The target was the polymerase nucleotidyl transferase domain-containing protein from Microbacteriaceae.

Target sequence: MSEVIPVGEARAALTTTLRGFRSEPEDAEPVVIGSHRRPEAVLLPYAQYRALVDGRDDETADGSVQHLLPELRRLGGVIASLGRANHVADIRVFGSIARGDDHEASDVDLLVTPDRDASLFDLAQFEIDLEQLLGRPVDVVSARGLDPARDAAILAEATTL

Starting minibinder sequence: SHGRVMREAVEELLETMSGFSEEEIIETAKEAAGDEPKTYSDLLALLVGKSILKKNGSLTEKEFDFYVSIIEDNFDAFHNFYYKLKAKLQ

The predicted pose of the binder on its target:
Amino acid sequence: MSEVIPVGEARAALTTTLRGFRSEPEDAEPVVIGSHRRPEAVLLPYAQYRALVDGRDDETADGSVQHLLPELRRLGGVIASLGRANHVADIRVFGSIARGDDHEASDVDLLVTPDRDASLFDLAQFEIDLEQLLGRPVDVVSARGLDPARDAAILAEATTL
Amino acid sequence: SHGRVMREAVEELLETMSGFSEEEIIETAKEAAGDEPKTYSDLLALLVGKSILKKNGSLTEKEFDFYVSIIEDNFDAFHNFYYKLKAKLQ
């Protein structure tokens, strides 16, 4: 059951968590720690942390326009964990970031698949959590509300993280 | 567009409340707020929103902005209140 983990639970599972990180450092799921569904800290494999730091440094190297999609993909594990905590899955990006024509002020447009039991409050919480993580506006759209004929462009450009 | 999901969540919360008596809402607000009087007061502000929705059929933009603001400021409490209300539909 994936959710924001209280500190006592995270402490009790720390050894098992670190073992998982050592065995799958690039793919192991980060652990989101906090209280009352509020994320306060993230435990992640050191390799994933290094990838985030190295990726940012590389992207600023030659004055080229900085696009967000590679960073979102490096954060894929954290984003997926926050999604599961809010009962959403299959997180895809669309809009300017998916097309590669985003700039520093662009919003982050995400397409998600909510669980059958997910509420609009779950989607709102996910949007809030991601805005805090990314430091920029996030617009979450449910795949349930899309019409394949009317919204074909969104579905065609949407890409997984 | 930006903020639409939050506005829809406000609408869903107030619509869900329409299935409950004032007494049930007050009881649930006490449960969700615990010993936090400001949280309790903010949750009780939803009764005004429920009454407006029942009387007028909709909220104005200013009224939506108000409820979005108080919910964003204490989202965990309102989310918990919503879950407690939904649990009582059994």

All structures and binding outcomes described here were computed, not measured.

The first design carried E8Y/E12L in helix 1 of the binder, where both glutamates lay against target L120. In silico, its affinity declined relative to the starting design, which remained the incumbent. The variant could not be placed on the target with confidence, so its contacts were unknown. More hydrophobic side chains might seem natural partners for a leucine, but glutamate can also pack through its methylene groups while keeping its charge in water.

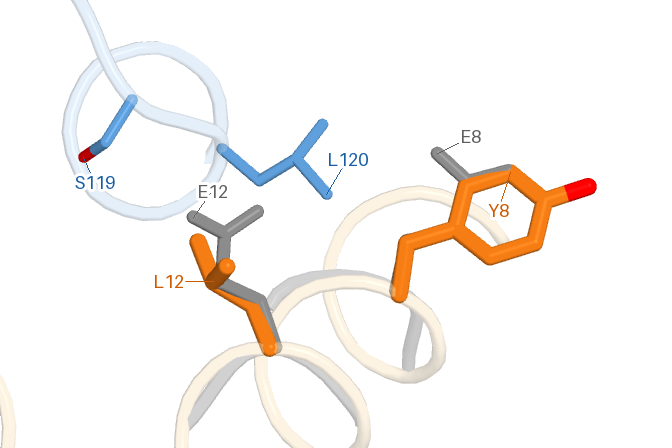
E8Y/E12L beside target S119 and L120, with old side chains in gray, new ones in orange and target residues in blue. In every panel, a dashed line is a polar contact in that particular model; the description keeps to bonds found in a majority of the models.

K55E/E63Q altered binder helices 3 and 4, at positions that had no consistent contact with the target. The predicted affinity came out about level, and the incumbent was kept. Neither new residue engaged the target either, which probably explained why even a charge reversal made so little difference.

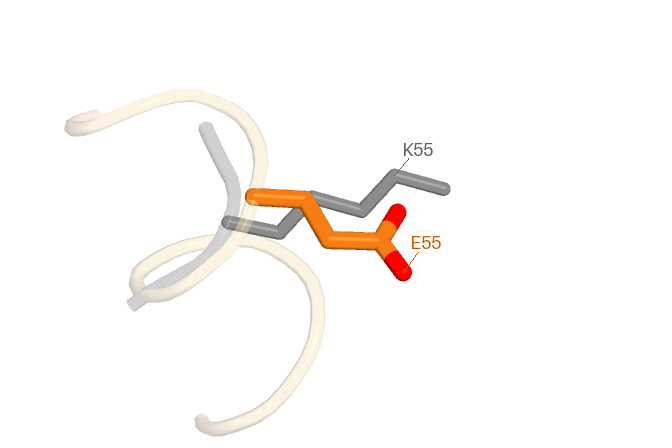
K55E on the binder, with no target residue near enough to be drawn.

V5A/L13E changed two hydrophobic residues of helix 1: V5 rested on target L123 and A124, and L13 on target F121. Per the model, binding moved downward from the incumbent. No reliable bound arrangement emerged. Alanine would cover less surface than valine, and glutamate would put a charge beside an aromatic ring, so either substitution could have been responsible.

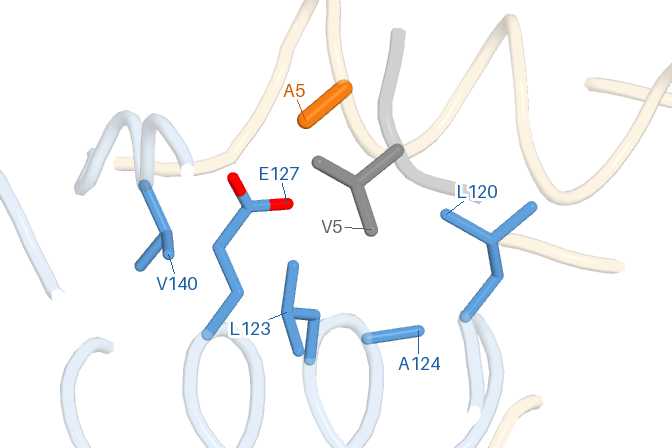
V5A, laid onto the incumbent's pose, with target L120, L123, A124, E127 and V140.

G3N added a side chain in the binder's N-terminal loop, where glycine only grazed target E127. The variant's computed affinity fell below the incumbent's. Its position on the target was uncertain, leaving no contacts to explain the loss.

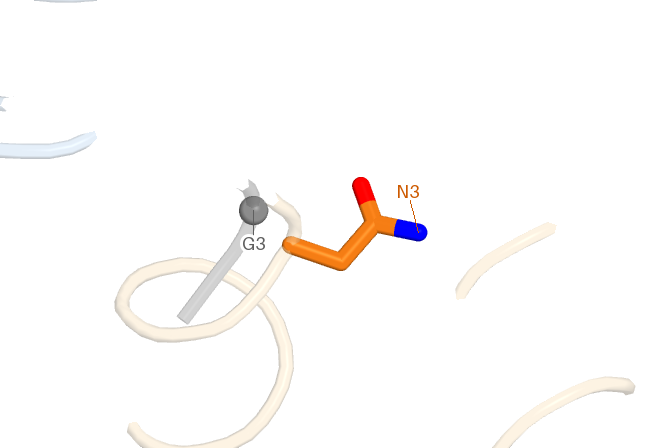
G3N in the binder, with no target residue within drawing range.

G3Y/F75S paired another replacement of that glycine near target E127 with a substitution in helix 5, where F75 nestled against target F121, A124, Q125 and I128. The prediction flagged affinity as down, and the starting design stayed in place. The complex was not confidently modelled. Losing a large ring from a mostly nonpolar patch was a plausible cause, although the tyrosine might also have contributed.

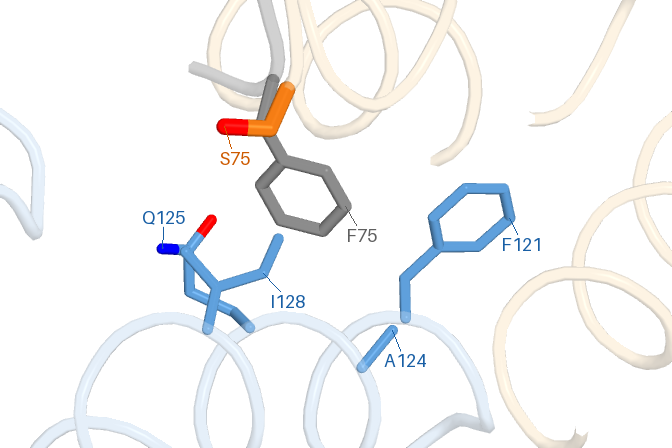
F75S with target F121, A124, Q125 and I128.

F75Y alone added a hydroxyl to the ring that met those same four target residues. According to the model, binding weakened relative to the incumbent. Again there was no dependable pose. A hydroxyl is costly to bury without a hydrogen-bond partner, so this patch may have preferred a wholly nonpolar side chain.

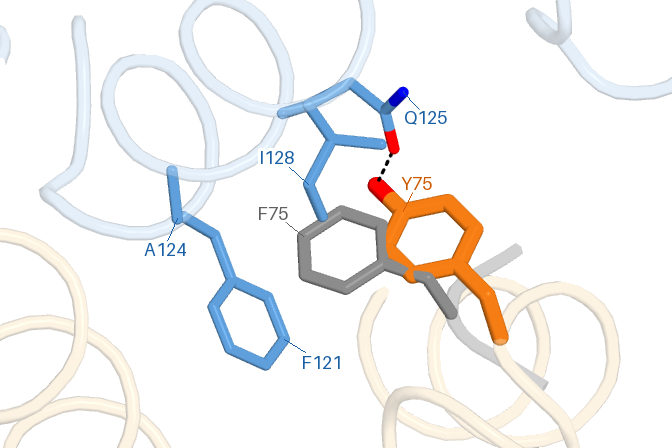
F75Y with target F121, A124, Q125 and I128.

G3S/E8G changed the loop glycine that brushed target E127 and the helix 1 glutamate that leaned on target L120. In silico, affinity improved, and this design became the incumbent. Binder S3 formed a hydrogen bond to target E127, while G8 kept only a faint contact with target L120. Elsewhere, binder E12 gained a hydrogen bond to the target's L120 backbone, F78 met target F121, and H79 bonded to target Q125; binder H2 left target P137. Serine's short hydroxyl group suits a nearby carboxylate and may have secured the loop, but this pair alone could not apportion the gain.

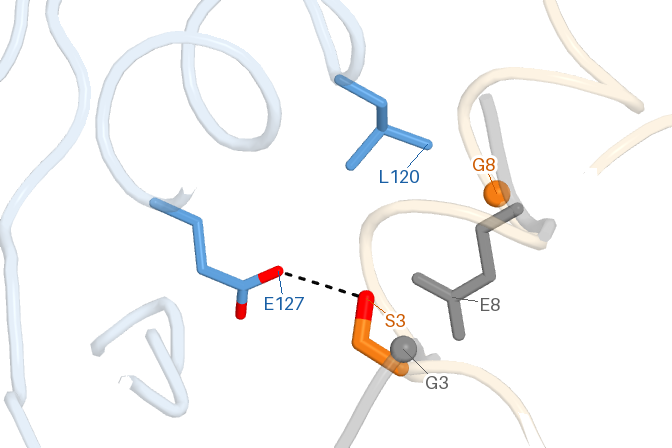
G3S/E8G with target E127 and L120.

On that new background, E12I/Y82V replaced the glutamate bonded to the target's L120 backbone and a helix 5 tyrosine lying against target S119 and F121. Predicted affinity registered a steep drop from the incumbent. No trustworthy complex was obtained. Isoleucine cannot make a side-chain hydrogen bond, valine lacks the reach of an aromatic ring, and both are beta-branched, which restricts their fit in a helix. Any of these might have mattered.

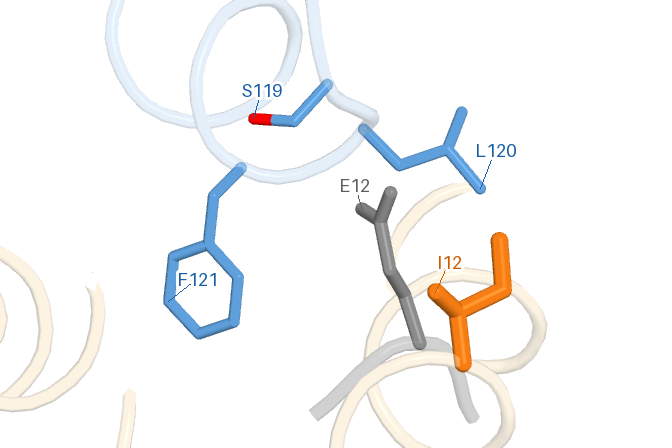
E12I, superimposed on the incumbent's pose, with target S119, L120 and F121.

L13W/Y83Q involved binder L13, which touched target F121, and Y83 of helix 5, which lay along target R37 and hydrogen-bonded to target D122. Modelled binding moved far below the incumbent's. With no well-defined pose, the cause could only be inferred: tryptophan may have crowded target F121, or glutamine may have failed to reproduce tyrosine's combination of a flat surface and a far-reaching hydroxyl.

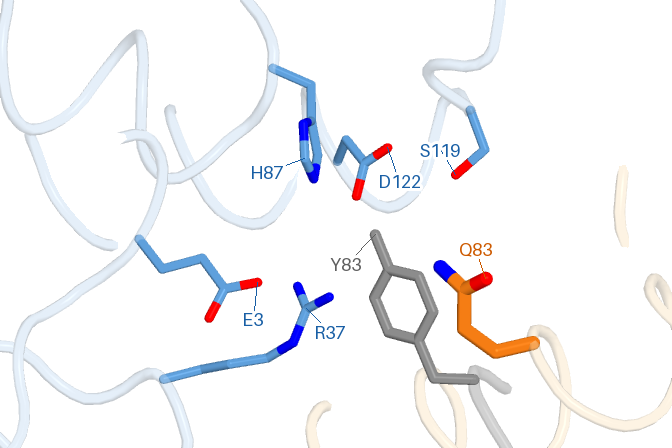
Y83Q with nearby target residues, including R37, S119 and D122.

D76E/F78L made two conservative substitutions in helix 5. D76 had only glancing contacts with target H36, R38 and Q125, while F78 sat against target F121. The variant's computed affinity declined, leaving G3S/E8G as the incumbent. The longer E76 formed a salt bridge with target R38, but L78 had no lasting contact with the target. The lost aromatic packing may have outweighed the new ion pair, since salt bridges often contribute little once the cost of shedding water is paid.

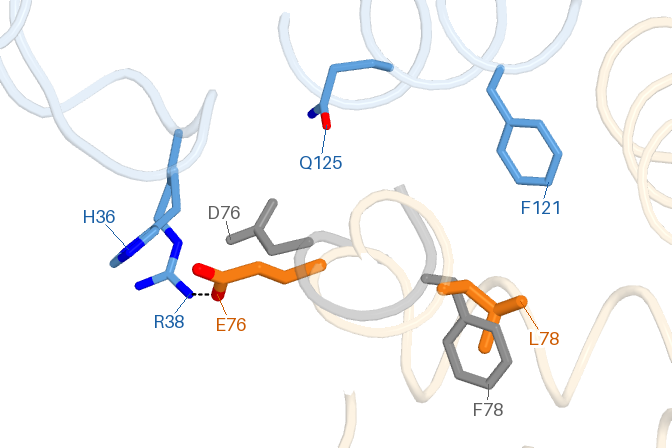
D76E/F78L with target H36, R38, F121 and Q125.

Y82F/K86R lay farther along helix 5, where Y82 contacted target S119 and F121 and K86 had no regular partner on the target. The affinity prediction was flagged as up, and both substitutions joined the incumbent. F82 preserved the tyrosine's contacts, and R86 hydrogen-bonded to the backbone of target D117, although binder M6 lost touch with target I128. The ring thus appeared sufficient at position 82, and arginine's long side chain with several donors suited a backbone carbonyl. Their separate contributions were not resolved.

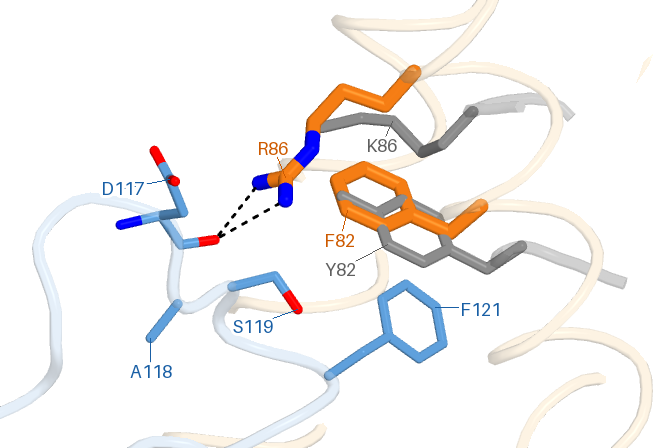
Y82F/K86R with target D117, A118, S119 and F121.

S3V exchanged the loop serine, hydrogen-bonded to target E127, for a small nonpolar residue. Per the model, binding moved sharply downward from the incumbent. V3 made no persistent target contact. Binder H2 instead bonded to target E127 and packed against it and target I128, apparently without making up the loss. Together with G3N, this suggested that the position favored serine's particular hydrogen-bond geometry, with neither modest size nor polarity enough by itself.

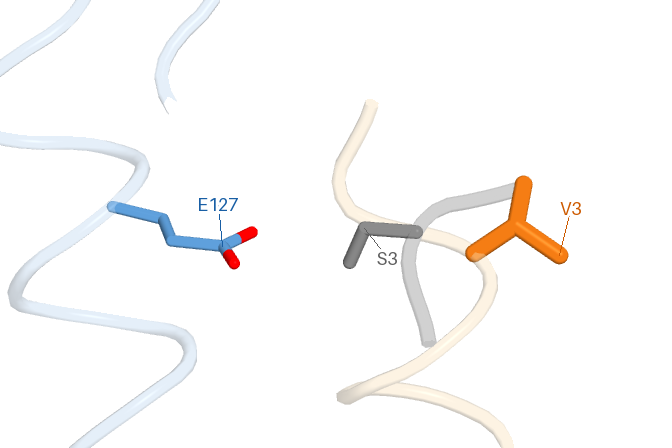
S3V beside target E127.

H79Y replaced a helix 5 histidine that, in the incumbent, touched target R37, F121 and Q125 and hydrogen-bonded to target D122. In silico, affinity rose, and the substitution was carried forward. Y79 retained the packing with target R37 and F121 and the bond to target D122. Target R37 also gained a salt bridge from binder D76 and a hydrogen bond from binder N80. The larger ring may have held that arginine where these neighbors could reach it, so that part of the benefit arose beyond the substituted residue.

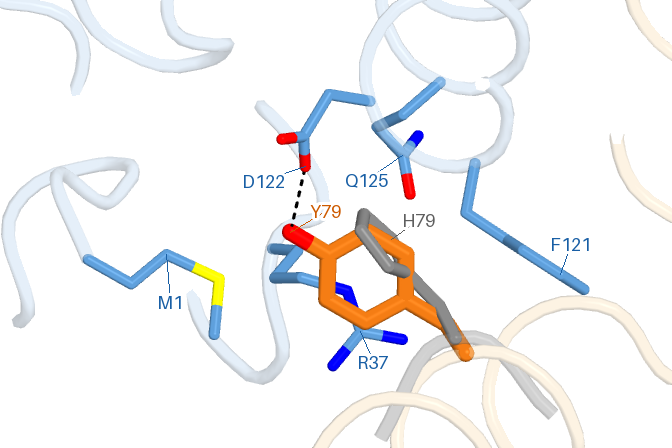
H79Y with target M1, R37, F121, D122 and Q125.

F75L put an aliphatic side chain in place of the ring that spanned target F121, A124, Q125 and I128. Predicted affinity read lower, so the incumbent stood. L75 no longer reached target I128, and the links from binder D76 and N80 to target R37 disappeared, as did the packing of binder E12 on target S119. Binder Y79 gained packing with target D122, and Y83 a bond to the target's S119 backbone, but these seemingly did not compensate. Position 75 probably needed phenylalanine's size as well as its nonpolar character.

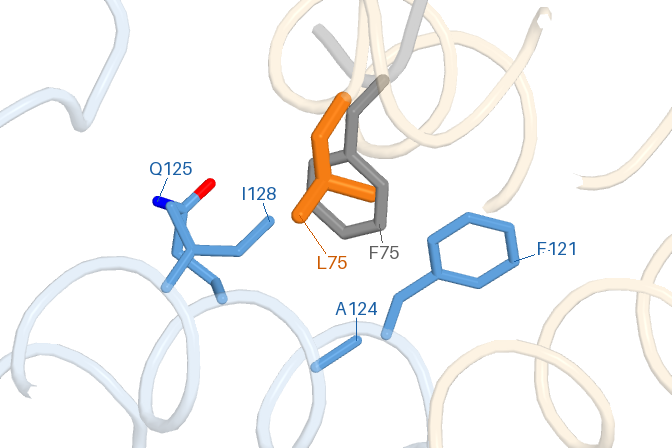
F75L with target F121, A124, Q125 and I128.

M6F/Y79H enlarged the helix 1 residue resting on target A124 and restored histidine where Y79 contacted target R37, F121 and D122. Modelled binding weakened relative to the incumbent, and neither substitution was kept. F6 still met only target A124. H79 packed against target R37, F121 and Q125 and bonded to target D122 and Q125, but binder D76 and N80 lost their links to target R37. This agreed with the idea that tyrosine supported the arginine network, though a cost from M6F could not be excluded.

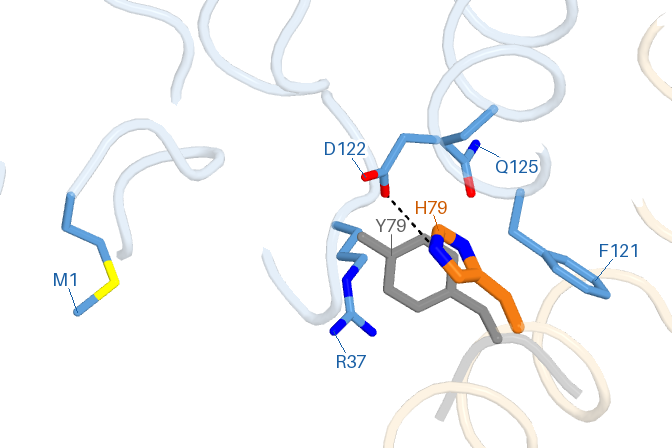
Y79H with target M1, R37, F121, D122 and Q125.

The best design overall was G3S/E8G/H79Y/Y82F/K86R, with a confidently modelled interface and far better predicted binding than the start.

Its sequence: SHSRVMRGAVEELLETMSGFSEEEIIETAKEAAGDEPKTYSDLLALLVGKSILKKNGSLTEKEFDFYVSIIEDNFDAFYNFFYKLRAKLQ

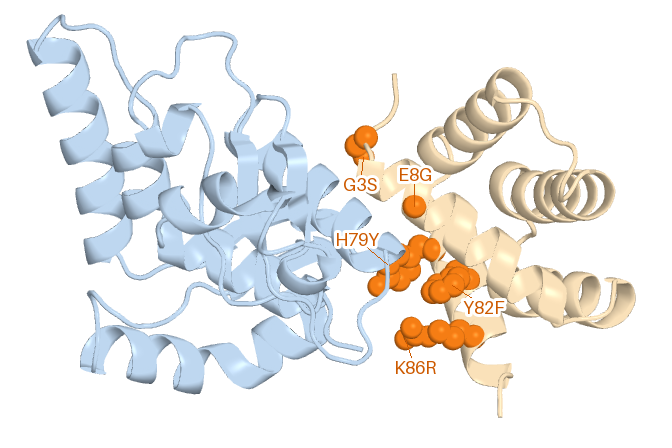
The final complex, with the target in pale blue, the binder in pale orange and side chains that differ from the start as orange spheres.

For this target, the predictions favored a nonpolar core around the target helix that includes L120 to I128. Binder A9, L13, I71, F75, Y79 and F82 surrounded target F121, while binder V5 and M6 covered target A124. Phenylalanine was preferred at binder position 75 over both tyrosine and leucine, and the better designs kept an aromatic ring at 82.

Around that core, they favored specific polar partners on the binder: serine at 3 for target E127, glutamate at 12 for the target's L120 backbone, tyrosines at 79 and 83 for target D122, arginine at 86 for the target's D117 backbone, and D76 and N80 for target R37. Evidence was most direct at positions 3, 75 and 79, where substitutions were tested singly.

The predictions argued against asparagine or valine at binder position 3 and against shrinking the ring at 75 or adding a hydroxyl to it. More tentatively, because the substitutions came in pairs, they disfavored an aliphatic residue at 12, a negative charge or a bulky ring at 13, and removal of the rings at 78, 82 and 83.